Biochemist: A tyrosine in a target loop sits at this site, alongside a helix and an exposed strand. The target is a methyltransferase domain-containing protein from Sphaerisporangium: MTARGSRSGHRAAQAGAFDRIGERYDEAFPYKGGQIASAEWVLRKLRPGARVLDVGCGTGLPTARQFVDAGCDVTGIDISPVMLSLAAKHVPEADLRQMDIVDLDVGLGRFDAVVAYFSLSMLRRDEIMTTLLTLHELLVPGGWLALGMVEIDVDDAPVRVLGTPVRMTGYARYALRAVVQEAGFSVREQMDLAYVPATDDEPLEMQLFLNCRRNTF

The starting minibinder has 68 residues: GSFDVEIEVEARGLDADIETEYLDDGVIVKVGESTVPFNENVPQATLTEFDEDDNSLTVDISVRRIKS

Here is the predicted structure of the unmutated complex.
Amino acid sequence: MTARGSRSGHRAAQAGAFDRIGERYDEAFPYKGGQIASAEWVLRKLRPGARVLDVGCGTGLPTARQFVDAGCDVTGIDISPVMLSLAAKHVPEADLRQMDIVDLDVGLGRFDAVVAYFSLSMLRRDEIMTTLLTLHELLVPGGWLALGMVEIDVDDAPVRVLGTPVRMTGYARYALRAVVQEAGFSVREQMDLAYVPATDDEPLEMQLFLNCRRNTF
Amino acid sequence: GSFDVEIEVEARGLDADIETEYLDDGVIVKVGESTVPFNENVPQATLTEFDEDDNSLTVDISVRRIKS
């Protein structure tokens, strides 16, 4: 068993844990305003028919649906077959593929925009950097990137989400900007939202949205 | 309704146009071409915008309902 294969199997198991949490998570954090606003920022840069990659597309809502409704050509990837089954019902127009994020390569084609909302947290920091470099290559020069991450300064650390042990990666807000810049993106806008959960049992969550442009080289 | 929404805006860096749009379930604050959404679960945000020369404007925004 290769190290890459082992990590992919581990990441699939973690995605299953997050799938089981998902309905409870949406009950605690029902408002998707930040993600919607971030995707709208990207949409205003695009023309009808633009190619968009949704990295970790989940159920396809709200984001893949937003882009399809605006006339974009959407490709969505997710490692969870459960999520993709839901996405196929919600966004039948999208090109949906089961794929581990770390298996992205330039053969997928060129995109006008890439979005990744809360999907990179299952990777180690070194894997996140490699992924960002791949996304850079998947974008046309001057193309657009939007990221959403929960602010947490850890690298592949055990944490609890709604009482459930999972492993997460994240950054302090200024460090995430530096990481994205190192990968060849300029950050055009960063929106840090203080999210007070709808349930009493979860702490305040800082949601970081970085809206970026790929450099031209 | 009988409730007011009070917005605190604090800007650092270049000047920006600030607009507020009230919705049934929240508030949209527009800063230049950026849109920052708020509701009862998202009462605070920091928006940072960068221009082509890496100059920045940072705005701290709070929204709260004031009972009249």

How do they meet?

Structural biologist: Every structure and outcome here is a computed prediction, with no experimental measurement behind it. Binder strand 44–50 pairs with target strand 188–194 through backbone hydrogen bonds. Binder P37, N39 and V42 gather around that tyrosine, Y31.

Biochemist: Each step mutates the incumbent, the best binder so far. What does F50W do?

Structural biologist: It is predicted to be beneficial and is carried forward. This strand position keeps its backbone bond to target R188 and its packing against R177 and V187, while trading packing on R188 for E189 and Q190. The larger ring probably covers this surface better.

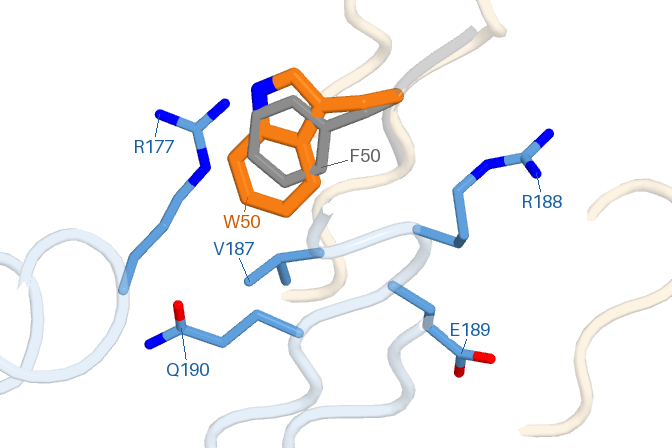
F50W beside target R177, V187, R188, E189 and Q190, with the old side chain gray, the new one orange and target residues blue. Here and below, any dashes link polar atoms that lie close in one sampled model; the description keeps to bonds found in a majority of the models.

Biochemist: And T35D+V42T?

Structural biologist: The pair is predicted to be neutral, so the incumbent stays. On the neighboring binder strand, T35 only grazes target A37 and M191, whereas D35 forms a salt bridge with R44. Loop residue T42, shaped much like valine, retains target Y31, L193 and Y195. The added bridge brings no net gain in this pairing.

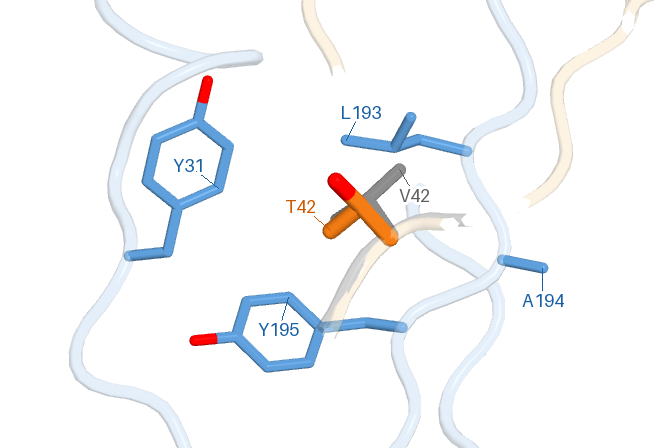
V42T with target Y31, L193, A194 and Y195.

Biochemist: What about Q44E, in the pairing strand?

Structural biologist: Predicted neutral, and not retained. Either residue bonds to target A194 through the backbone, which may explain why the charge matters little.

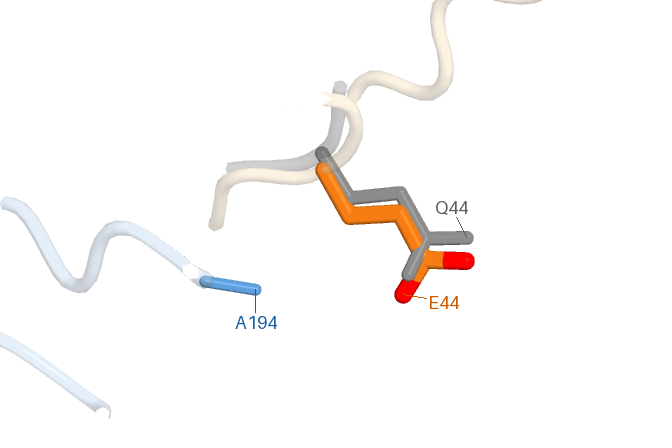
Q44E next to target A194.

Biochemist: How does E52Y fare?

Structural biologist: The predicted effect is strongly negative. In its loop, E52 brushes target R188, and the tyrosine merely skims S186 and R188. Meanwhile binder D54 loses its salt bridge to target R177. That loss may contribute, with the ring finding little packing in return.

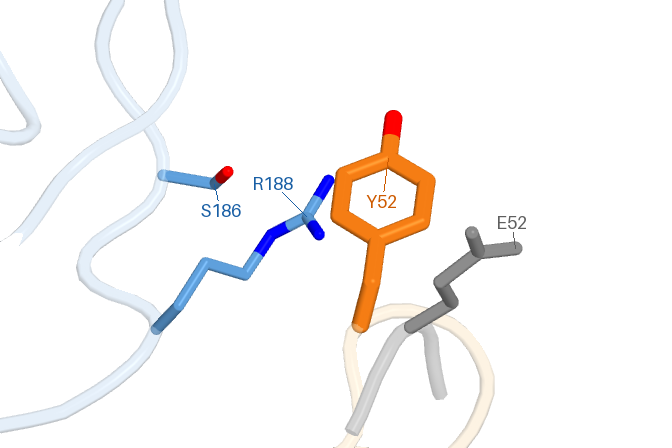
E52Y near target S186 and R188.

Biochemist: What comes of Q44F+T48L?

Structural biologist: That design is much less likely to bind, by the model. Both strand positions keep their backbone bonds, to target A194 and Q190 respectively, and F44 adds packing against A194. These contacts do not explain the drop, and neither mutation can be singled out.

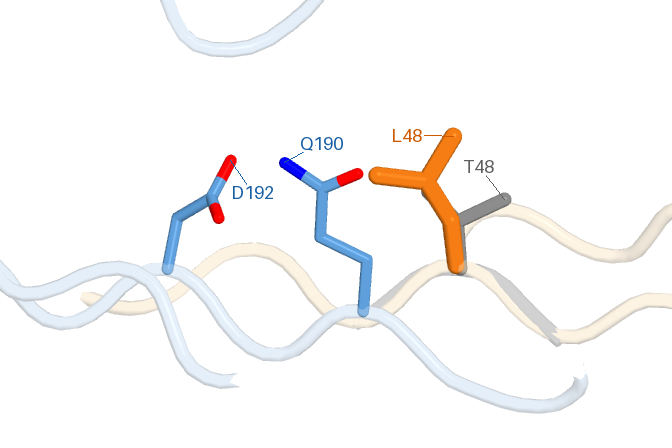
T48L with target Q190 and D192.

Biochemist: And P37I?

Structural biologist: It is predicted to be strongly deleterious. The proline, in a binder strand, nestles against target Y31, G33, A37 and M191. Isoleucine keeps only Y31, although it gains a backbone hydrogen bond there. I infer that the compact ring fits against the target helix better than a branched chain.

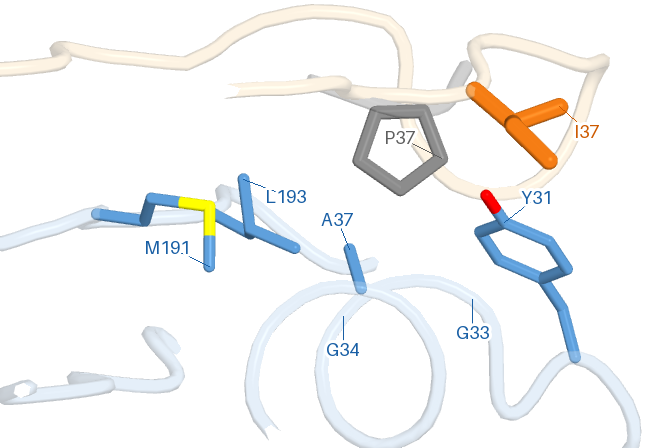
P37I among target Y31, G33, G34, A37, M191 and L193.

Biochemist: What about V36F+F38Y, on either side of that proline?

Structural biologist: The predicted effect is negative, and large. F36 adds target L193 to the valine's contact with M191, while either ring at 38 hardly reaches Y31. Binder P37 gains a backbone bond to Y31 but loses target A37, so the pair may unseat the proline.

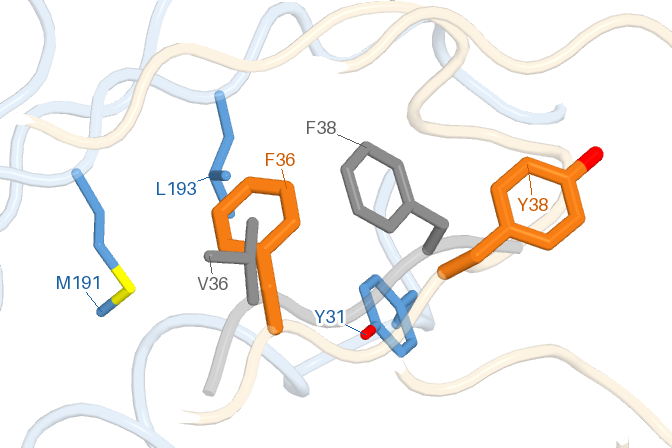
V36F+F38Y with target Y31, M191 and L193.

Biochemist: What happens with E49L+D60N?

Structural biologist: This step is predicted to be beneficial, and both mutations join W50 in the incumbent. Strand residue E49 holds a negative charge near target E189, with little contact. Leucine removes the charge and rests against E189. Position 60, on another strand, has no consistent target contact before or after. Relief of repulsion is plausible, though neither mutation is tested alone.

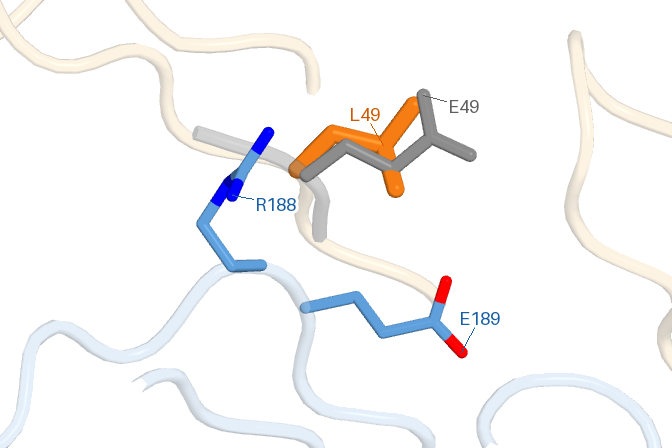
E49L beside target R188 and E189.

Biochemist: And T35I+N41Q?

Structural biologist: By the model, that binder is less likely to bind. I35 turns glancing contacts into packing against target A37, E40 and R44. Loop residue Q41 keeps Y195 and V196 and adds A28, P30 and A198. Further contacts appear with target Y31 and Y174, but binder L49 loses E189. That loss might matter; a broader interface is not automatically a better one.

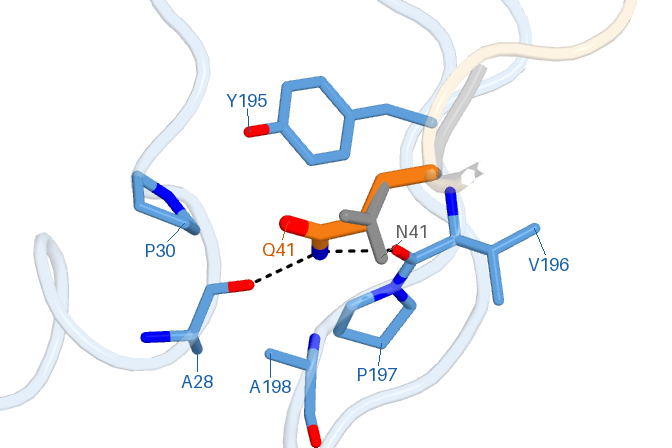
N41Q with target A28, P30, Y195, V196, P197 and A198.

Biochemist: How about S34Y+V42T?

Structural biologist: The predicted effect is negative. Strand residue S34 gives up its hydrogen bond to target E189 for ring packing on W41 and E189, and binder P37 loses target A37. T42 preserves the valine's contacts and also appears in a neutral pair, so I suspect the tyrosine, without proof.

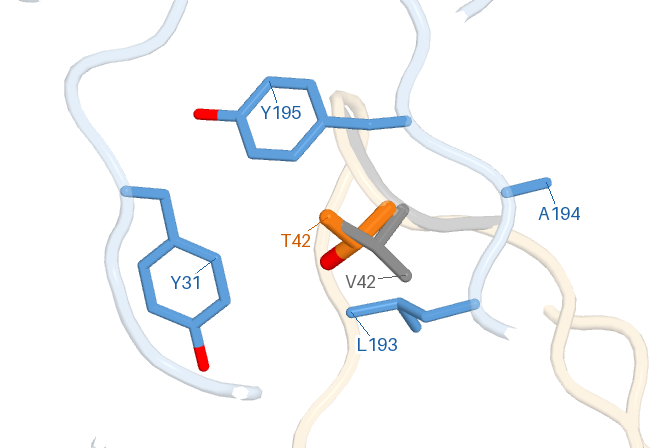
V42T against target Y31, L193, A194 and Y195.

Biochemist: What does N41H+Q44H do?

Structural biologist: It is predicted to be neutral, leaving the incumbent in place. H41 retains the asparagine's bonds to target V196 and packing on Y195, and also reaches P30, Y31 and A198. H44 keeps the backbone bond to A194. The extra packing brings no evident advantage.

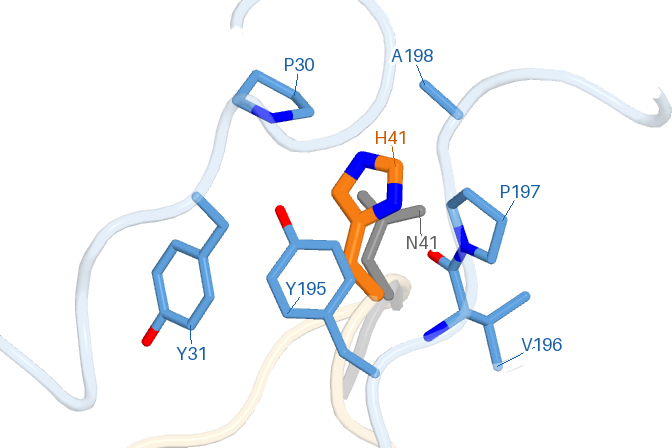
N41H among target P30, Y31, Y195, V196, P197 and A198.

Biochemist: And Q44N alone?

Structural biologist: About as likely to bind, by the model, so it is not kept. Shortening the amide side chain leaves the backbone bond to target A194 intact.

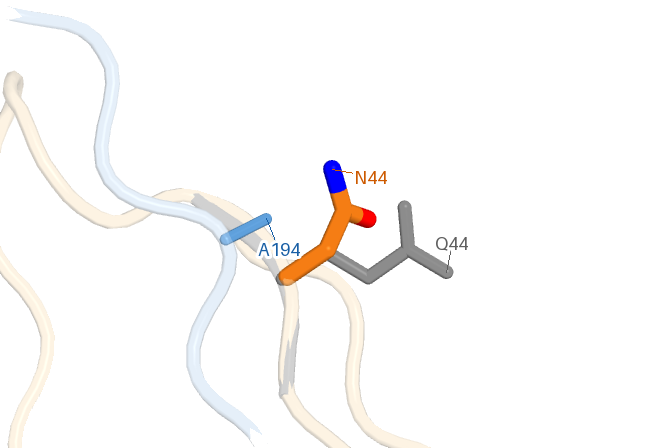
Q44N beside target A194.

Biochemist: What about a positive charge there, Q44K?

Structural biologist: Also predicted neutral, and Q44 stays. The bond to target A194 persists. Tolerance of either charge suggests that this position works mainly through its backbone.

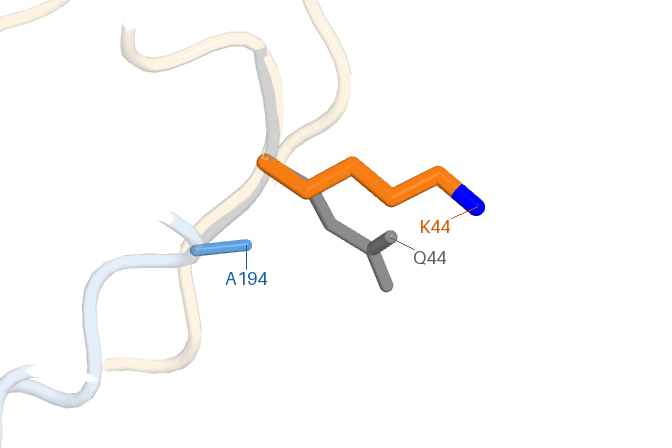
Q44K with target A194.

Biochemist: How does E33D fare?

Structural biologist: The predicted effect is neutral, and the incumbent stands. This loop residue keeps its backbone bond to target R44, but the shorter acid loses the salt bridge to K45. That bridge seems dispensable, as those exposed to water often are.

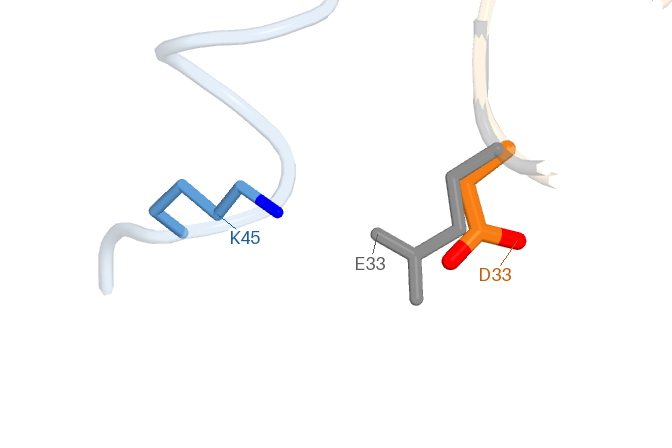
E33D near target K45.

Biochemist: And E33Y+P43A?

Structural biologist: Together they are predicted to be deleterious. Y33 loses both the bridge to target K45 and the backbone bond to R44, which it now only grazes. In the loop before the pairing strand, A43 exchanges the proline's packing on target V196 for a backbone bond to A194, and binder A45 loses target L193. Either mutation could be responsible.

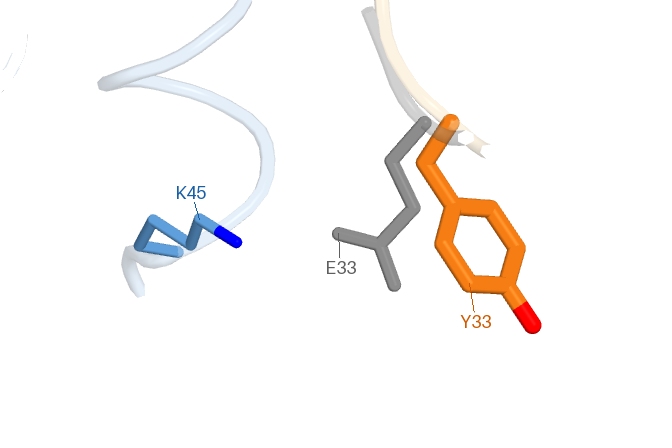
E33Y near target K45.

Biochemist: What comes of V36F+N39M?

Structural biologist: The design is less likely to bind, by the model. F36 touches target M191 as valine does, but loop residue M39 loses the asparagine's contact with Y31. Binder P37 gains target L193, while E33 loses its salt bridge and N41 loses its packing on target Y195 and backbone pairing with V196. The loop may be pulling away.

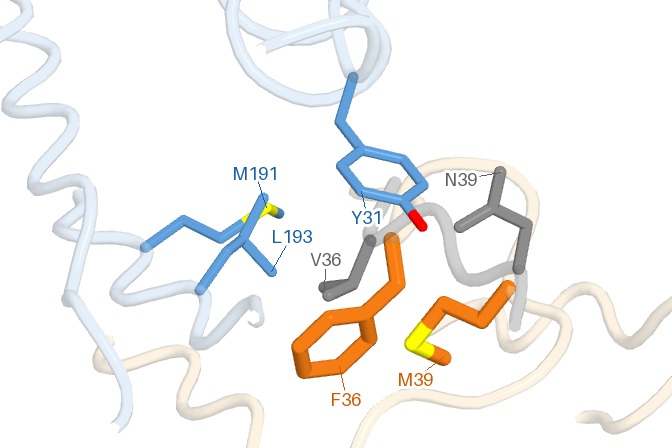
V36F+N39M with target Y31, M191 and L193.

Biochemist: And P43S+L49K?

Structural biologist: The predicted effect is strongly negative. Serine only skims target A194 and V196, where proline sits against V196. K49 still lies against target E189, but no salt bridge appears despite the opposite charges. Losing the proline's packing and rigidity could hurt, though the lysine may share the cost.

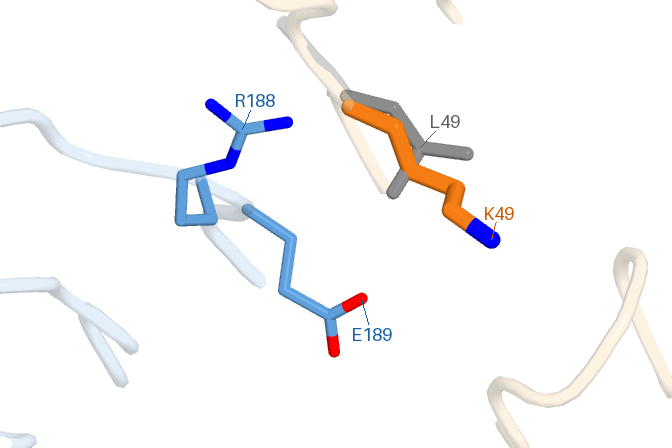
L49K beside target R188 and E189.

Biochemist: Which design comes out best overall?

Structural biologist: The one carrying E49L+F50W+D60N, which is far more likely to bind than the start, by the model, and has a confidently predicted interface: GSFDVEIEVEARGLDADIETEYLDDGVIVKVGESTVPFNENVPQATLTLWDEDDNSLTVNISVRRIKS

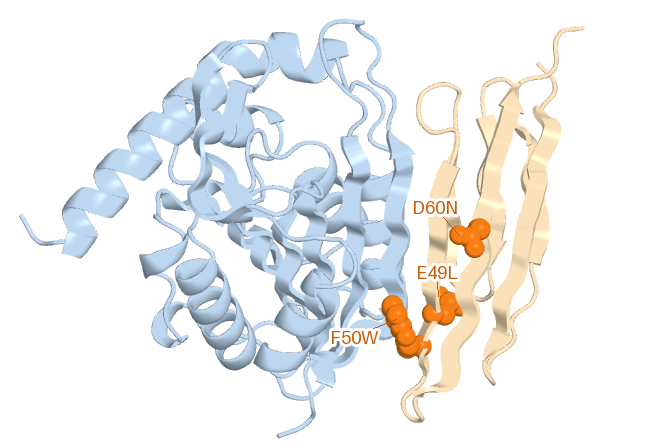
The final complex, with the target pale blue, the binder pale orange and the E49L, F50W and D60N side chains as orange spheres.

Biochemist: So what does this target want from a binder?

Structural biologist: The predictions favor a strand whose positions 44, 46, 48 and 50 pair with the backbone of target A194, D192, Q190 and R188. Tryptophan is preferred to phenylalanine at 50, and leucine appears to suit 49, beside target E189, although it arrives together with N60. Position 44 accepts various polar or charged side chains.

Around that strand, they favor proline at 37 against the target helix, and a loop in which N39, N41, V42 and P43 cover target Y31, L193, Y195 and V196. Modest side chains seem to suit 34 and 36, with serine bonding to target E189 and valine resting on M191. Either acid serves at 33, keeping the backbone bond to target R44.

They disfavor isoleucine at 37 and tyrosine at 52. With less certain attribution, they also disfavor Q44F+T48L, T35I+N41Q, and pairs that replace P43 or put aromatic rings at 33, 34 or 36. On the whole, they favor preserving the existing fit over adding contacts at its expense.